Mutating a nanobody against a threonine/serine exporter-like protein

The target was the threonine/serine exporter-like N-terminal domain-containing protein from Lachnospiraceae.

Target sequence: MENEDKKVLDLSMEAGRILLDAGAEIFRVEETIKRIAMAFGIEKCSPFVMSTGIFLTAENEEGEMYASVKHIPIQGAKLHRIAAVNQLSREIVEGKYTIEEAEKKTGRN

Starting nanobody, numbered sequentially rather than by an antibody scheme: EVQLVESGGGLVQAGESLRLSCAASGSGDTLYAMGWYRQPPGKQREGVAAIYLAGETKYAESVKGRFAISKANAKNTVYLQMNSLRPEDTAVYYCKVSDLLNSYWGQGTQVTVSS

Computed backbone of the complex, before any changes:
């Protein structure tokens, strides 16, 4: 998988991890992962989210495959983290950030 | 219902330029990807260029440095600037746009590059 595609998928997974860890609904976690990935150029992205984990697969234009699994320890809901990731997701869809800028934002959330 | 209106094709001499455009209308959902594919005579359809909602662009290796994809500040229109055209660029060019769930294809516009 190309380095740029890996950055996008890692960002998408990190956003999903933060949401799930903070207690967001599974459907919203899946949607957020897809939105971020597609906004940055990964059209074939298949997240599968459970209460304690995320499985993410994707395929780039060359047919190269990406797969990642993240275990997420159960914690209480953290509404401020959910709000922060939701705001970042909206700003990405609005075209406000490069991939590198978005990565820095997830590091502060 | 999404409708795509493609324009800008035609016949040109090798070394000349063309600009393709594709306007998408009728979409109720945000378009995350817009791009161009081409089908040369007797060959499979192949990707040419794509631009994504966050501004990332991707190009086929055969067109890098010669073609530039862009989109209008007005939403839902994508352009392909094709410079230094070669006979091997001869193909039917198709616009493709995608929202989060679905992809939509234009009817195609012929580009012919004579030597």
């Amino acid at each position: 998988m190309e380095n740029e595609d890996k950055k996008v998928l890692d960002l998408s997974m990190e956003a999903g991890r933060i949401l799930l860890d903070a207690g967001a609904e599974i459907f919203r976690v899946e949607e957020t992962i897809k939105r971020i990935a597609m906004a940055f150029g990964i059209e074939k992205c298949s997240p599968f989210v459970m209460s304690t984990g995320i499985f993410l697969t994707a395929e780039n234009e060359e047919g190269e495959m990406y797969a990642s699994v993240k275990h997420i320890p159960i914690q209480g809901a953290k509404l401020h983290r959910i709000a922060a990731v939701n705001q970042l997701s909206r700003e990405i869809v609005e075209g406000k950030y490069t991939i590198e800028e978005a990565e820095k934002k997830t590091g502060r959330n | 219902e999404v409708q795509l209106v493609e324009s800008g094709g035609g016949l040109v001499q090798a070394g000349e330029s063309l600009r393709l455009s594709c306007a998408a209308s009728g979409s109720g959902d945000t378009l995350y990807a817009m791009g161009w594919y081409r089908q040369p005579p007797g060959k499979q359809r192949e990707g040419v260029a794509a631009i994504y909602l966050a501004g990332e662009t991707k190009y086929a290796e055969s067109v890098k440095g010669r073609f530039a994809i862009s989109k209008a500040n007005a939403k839902n229109t994508v352009y392909l600037q094709m410079n230094s055209l070669r006979p091997e660029d001869t193909a039917v060019y198709y616009c493709k746009v995608s929202d989060l769930l679905n992809s939509y294809w234009g009817q195609g516009t012929q580009v012919t590059v004579s030597s």

Nothing here was measured; all structures and outcomes were computed predictions.

1. With the binder's tyrosine 32 changed to histidine and alanine 54 to serine, predicted binding was weaker than for the starting design, which remained the reference. In CDR1, Tyr32 had rested against the target's Arg35, Met38, Ala39 and Val93. In CDR2, Ala54 had touched target Ala39 and Phe40, with a backbone hydrogen bond to Ala39. The mutant could not be placed reliably. More polar side chains may have suited this largely nonpolar surface poorly, but neither change could be blamed alone.

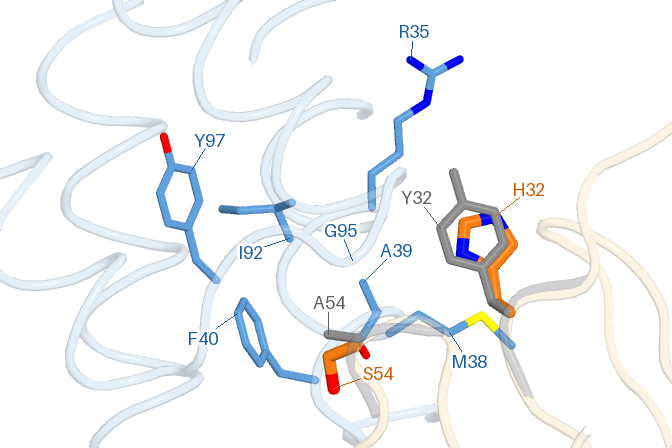
Tyrosine 32 to histidine and alanine 54 to serine, overlaid on the reference pose near target Arg35, Met38, Ala39 and Phe40, with old side chains gray, new ones orange and target residues blue. Dashes in these pictures mark polar contacts in a single prediction; the text follows the consensus of the predictions, so the two can differ.

2. If alanine 33 were changed to leucine and tyrosine 52 to serine, the binder was expected to hold the target more weakly. Both original residues had touched target Glu43, and Tyr52 had also lain against target Phe40 and Gly41 while hydrogen bonding to Glu43 and Glu61. No dependable pose emerged. Losing the ring, crowding position 33, or both could have been responsible, and the pair was dropped.

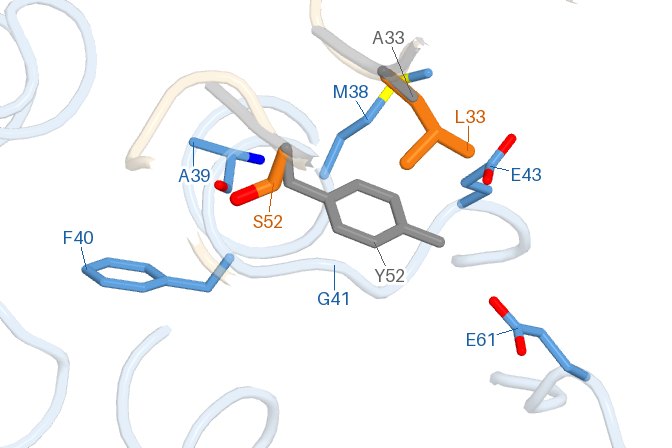
Alanine 33 to leucine and tyrosine 52 to serine, overlaid on the reference pose near target Phe40, Gly41, Glu43 and Glu61.

3. In the mutant combining alanine 54 to serine with serine 98 to asparagine, predicted recognition of the target was about equal to that of the reference. The binder, however, sat differently. Ser54 had no consistent partner, while position 98 in CDR3, which had only grazed target Met38 and Glu43, now hydrogen bonded to target Ser46 and the Pro47 backbone and leaned on Phe48. New contacts in a new pose brought no net gain, so the reference stood.

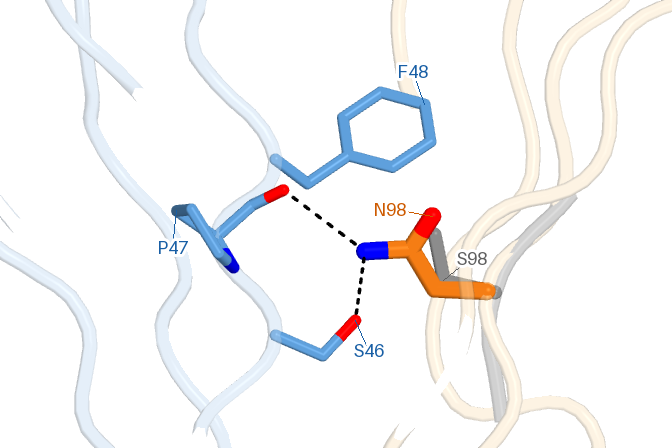
Serine 98 to asparagine near target Ser46, Pro47 and Phe48, with the old binder overlaid on the new pose.

4. With glutamate 56 to alanine and serine 98 to glutamate in place, modelled binding was weaker than for the reference. Glu56 had only brushed target Phe40, and Ser98 had been at the fringe of target Met38 and Glu43. The mutant's position was uncertain. A new negative charge near target Glu43 might have been repelled, although the two effects could not be separated. Neither change was kept.

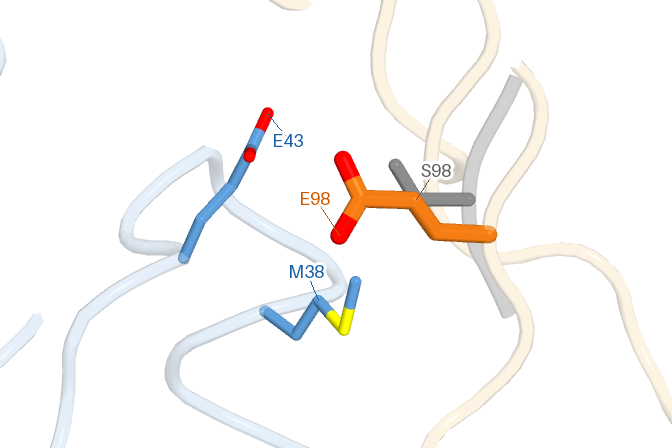
Serine 98 to glutamate, with target Met38 and Glu43.

5. On changing threonine 30 to isoleucine and lysine 96 to arginine, the target was predicted to be held more tightly. Thr30 had scarcely reached target Val93, whereas Ile30 settled against it, pairing two hydrophobic side chains. Lys96 had scarcely reached target Glu43, whereas Arg96 formed a salt bridge with it. Either contact could have contributed, and the double mutant became the reference.

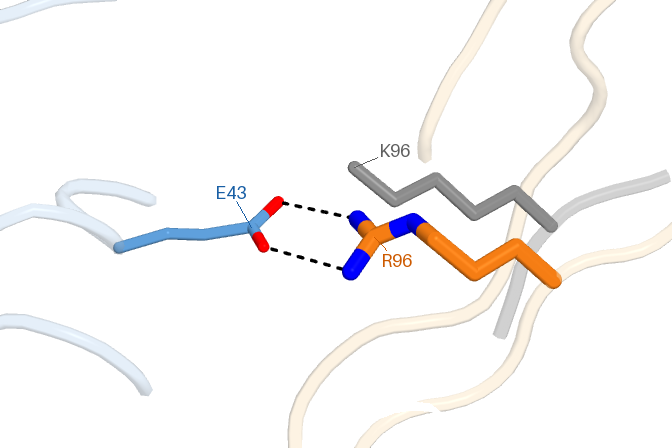
Lysine 96 to arginine, with target Glu43.

6. In the alanine 54 to methionine mutant, computed recognition was poorer than in the reference. Met54 kept the backbone hydrogen bond to target Ala39 and the contact with Phe40, and added packing against Ala39. Elsewhere, however, the binder's Ile30 came away from target Val93. The longer side chain may have nudged the binder out of its close fit. Alanine was retained.

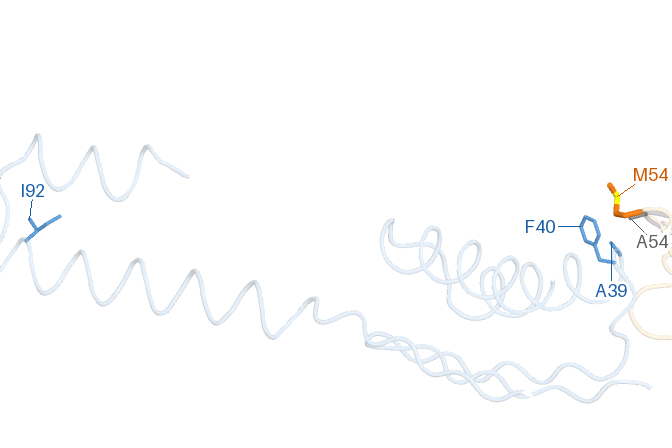
Alanine 54 to methionine, with target Ala39, Phe40 and Ile92.

7. With tyrosine 32 changed to isoleucine, predicted binding was far weaker. In the reference, Tyr32 had hydrogen bonded to target Arg35 and lain across Arg35, Met38, Ala39 and Val93; the mutant found no convincing placement. Isoleucine is hydrophobic but offers neither a broad ring nor a hydroxyl. Its result suggested that nonpolar character alone was not enough here, and tyrosine stayed.

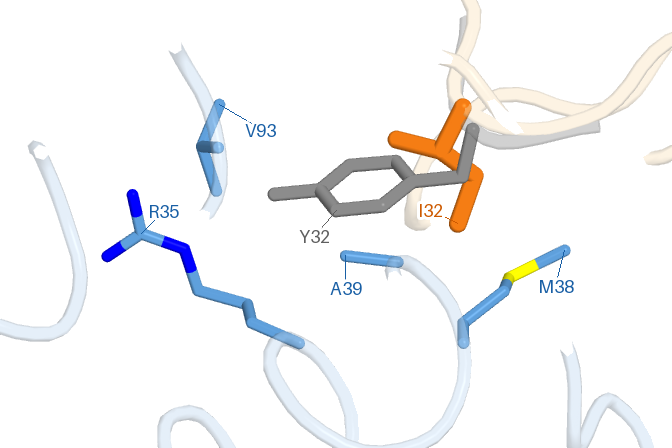
Tyrosine 32 to isoleucine, overlaid on the reference pose near target Arg35, Met38, Ala39 and Val93.

8. Were arginine 96 changed to tyrosine, the target was expected to be held more weakly. Tyr96 still reached target Glu43, but a hydrogen bond and packing replaced the salt bridge. The binder's Ala33 also gained contact with that glutamate, while its Lys58 stopped packing against target Gly41. A neutral donor appeared to be an incomplete substitute for a positive charge, and arginine was kept.

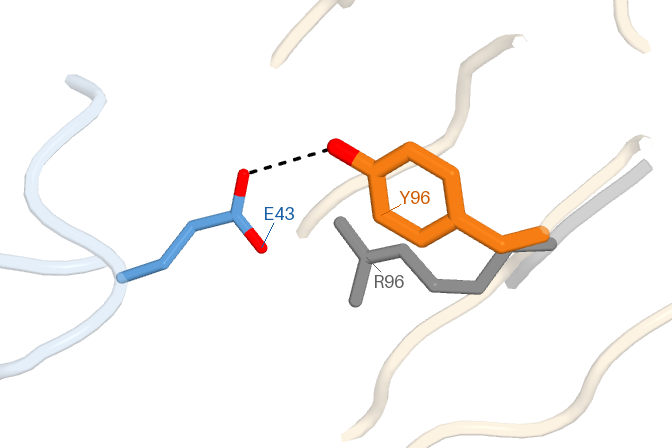
Arginine 96 to tyrosine, with target Glu43.

9. In the leucine 53 to glutamate mutant, predicted recognition was far poorer than in the reference. Leu53 had nestled against target Ala39 and Val93, and with glutamate there the complex could not be modelled with confidence. A carboxylate is costly to strip of water, and these nonpolar partners probably offered nothing in return. The change was discarded.

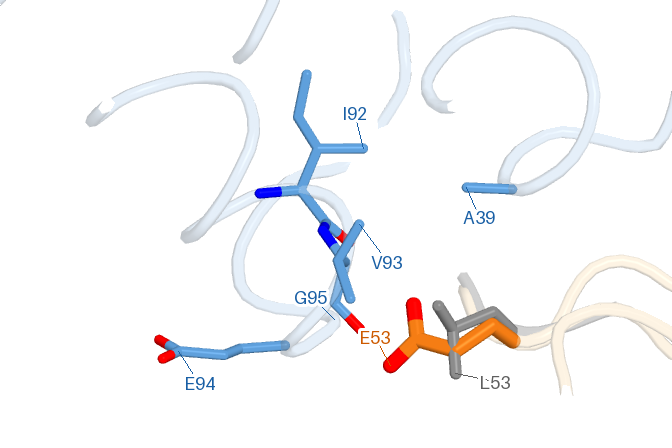
Leucine 53 to glutamate, overlaid on the reference pose near target Ala39, Ile92, Val93 and Glu94.

10. With leucine 53 changed to threonine, modelled binding was stronger than for the reference. Thr53 kept the contact with target Val93 and gave up Ala39, against which the binder's Ala54 now packed. The gain came despite the loss of a salt bridge between binder Lys58 and target Asp5. Being smaller and uncharged, with a methyl group for packing, threonine may have let CDR2 seat more closely. This mutant became the reference.

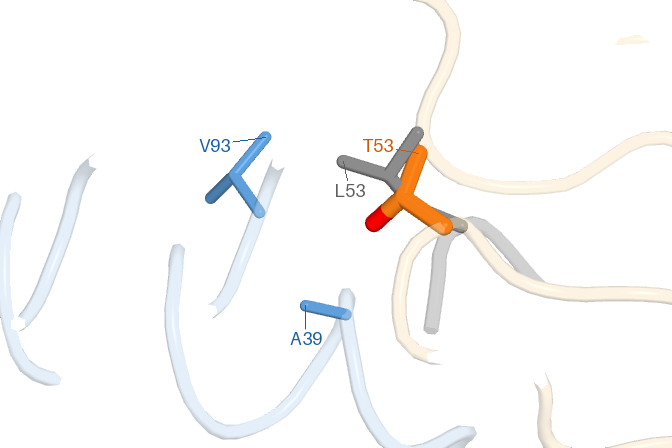
Leucine 53 to threonine, with target Ala39 and Val93.

11. If tyrosine 52 were changed to glutamate, the predicted hold on the target would be much weaker. Tyr52 had covered target Gly41 and Glu43 and hydrogen bonded to the latter. The mutant yielded no trustworthy pose, plausibly because the change both removed the ring and set one acid beside another. The reference was unchanged.

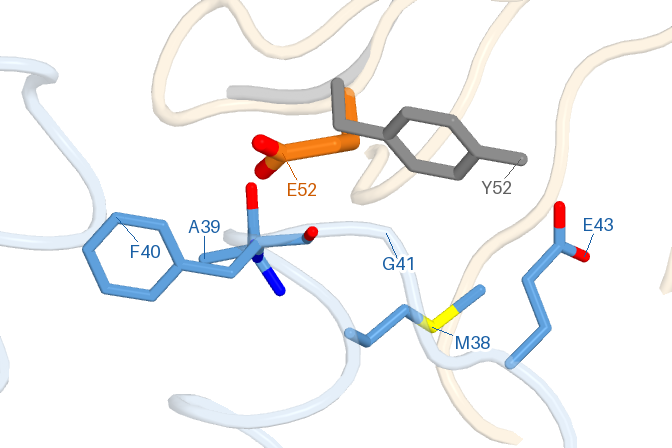
Tyrosine 52 to glutamate, overlaid on the reference pose near target Phe40, Gly41 and Glu43.

12. In the leucine 100 to phenylalanine mutant, computed recognition was far poorer. Leu100, in CDR3, had fitted against Lys34, Arg35 and Met38 on a target helix. Phe100 kept the first two and reached target Glu31, but lost Met38. A new hydrogen bond from binder Thr53 to the backbone of target Val93 did not compensate. The flat ring seemed the wrong shape for this patch, so leucine stayed.

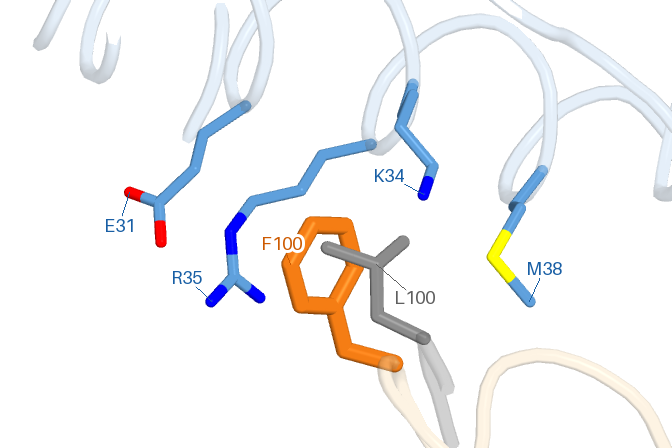
Leucine 100 to phenylalanine, with target Glu31, Lys34, Arg35 and Met38.

13. With arginine 96 changed back to lysine, predicted binding was weaker than for the reference. The salt bridge to target Glu43 dwindled to a glancing contact. Because the binder's Ile30 remained, this mutant showed that arginine contributed in its own right. Charge alone was apparently insufficient, and arginine's longer reach and broad guanidinium group probably mattered too. Arg96 was retained.

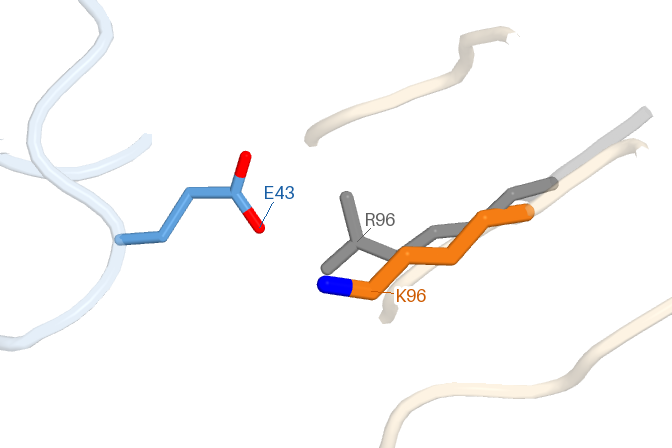
Arginine 96 to lysine, with target Glu43.

14. On changing leucine 100 to histidine, the target was expected to be held far more weakly. His100 hydrogen bonded to target Glu31 but gave up leucine's packing against Lys34, Arg35 and Met38. Binder Thr53 again bonded to the backbone of target Val93. Both rings tried here had lost target Met38, suggesting that an aliphatic fit was worth more than the added hydrogen bonds. The reference stood.

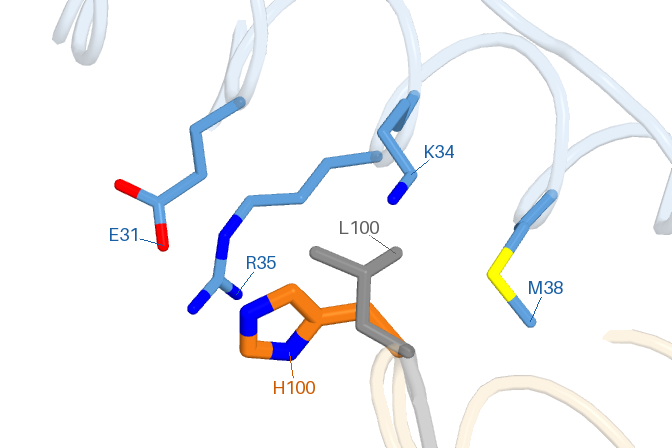
Leucine 100 to histidine, with target Glu31, Lys34, Arg35 and Met38.

15. In the mutant pairing threonine 53 to serine with serine 98 to threonine, modelled recognition was poorer than in the reference. Ser53 still touched target Val93 and added a hydrogen bond to its backbone, while Thr98, like serine, only skimmed target Met38 and Glu43. The binder's Leu100, though, lost contact with target Met38. That loss may have explained the decline, but it could not be assigned to either change, and both were dropped.

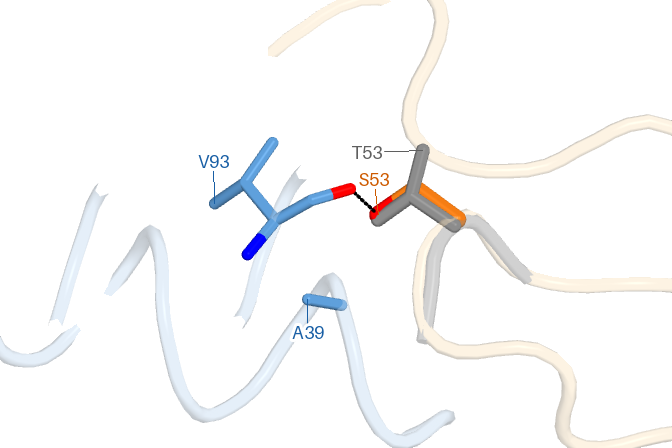
Threonine 53 to serine, with target Ala39 and Val93.

16. With glutamate 56 changed to arginine, predicted binding was stronger than for the reference. Glu56 had simply rested on target Phe40. Arg56 kept that contact, hydrogen bonded to the Phe40 backbone, and formed salt bridges with target Glu2, Glu4 and Asp5, also lying against Glu4. The binder's Lys58 regained its salt bridge with target Asp5. Reversing the charge probably turned repulsion from the target's acidic N-terminal stretch into attraction. The change was adopted.

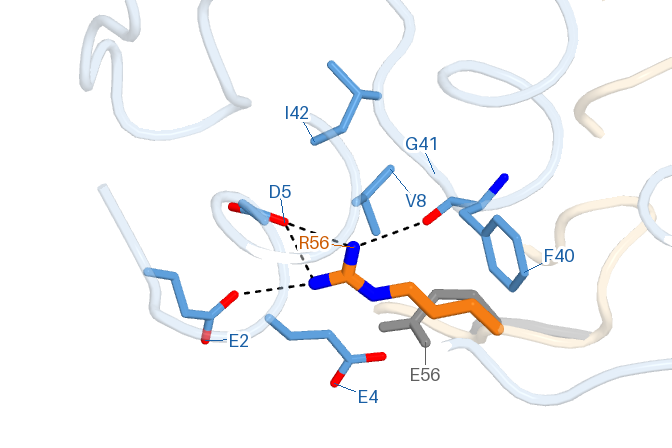
Glutamate 56 to arginine, with target Glu2, Glu4, Asp5 and Phe40.

The best design carried threonine 30 to isoleucine, leucine 53 to threonine, glutamate 56 to arginine and lysine 96 to arginine. It was predicted to be far better than the starting nanobody, although confidence in its interface was only moderate.

Final sequence: EVQLVESGGGLVQAGESLRLSCAASGSGDILYAMGWYRQPPGKQREGVAAIYTAGRTKYAESVKGRFAISKANAKNTVYLQMNSLRPEDTAVYYCRVSDLLNSYWGQGTQVTVSS

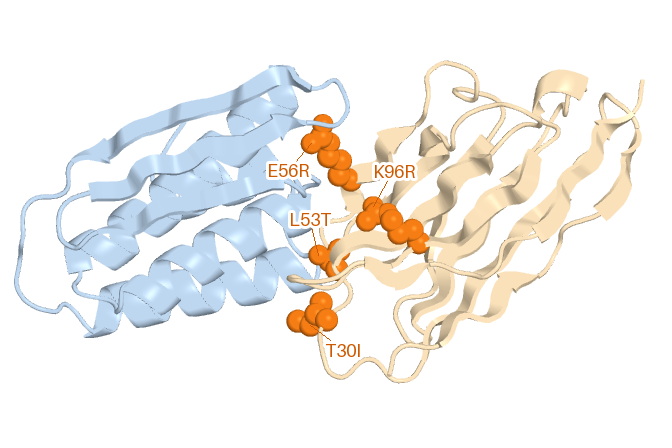
The whole final complex, with the target pale blue, the binder pale orange and the side chains that differ from the start as orange spheres.

Against this target, the predictions favored a snug nonpolar center flanked by long, positively charged side chains. The binder's Arg56 met target Glu2, Glu4 and Asp5, and its Arg96 served target Glu43 better than lysine or tyrosine did. Binder Lys58, never varied, paired with target Asp5 and Glu61.

In the center, the predictions favored keeping the binder's Tyr32 across target Arg35, Met38, Ala39 and Val93, its Tyr52 over target Gly41 and Glu43, and its Leu100 against target Lys34, Arg35 and Met38. Small, uncharged residues suited the tip of CDR2, with Thr53 beside target Val93 and Ala54 backbone-bonded to target Ala39. Binder Ile30 also touched target Val93, but its benefit was never isolated.

The predictions disfavored glutamate at binder positions 52, 53 and 56, isoleucine at 32, the bulk of methionine at 54 and rings at 100. Extra hydrogen bonds did not rescue any mutant in which position 100 lost its contact with target Met38.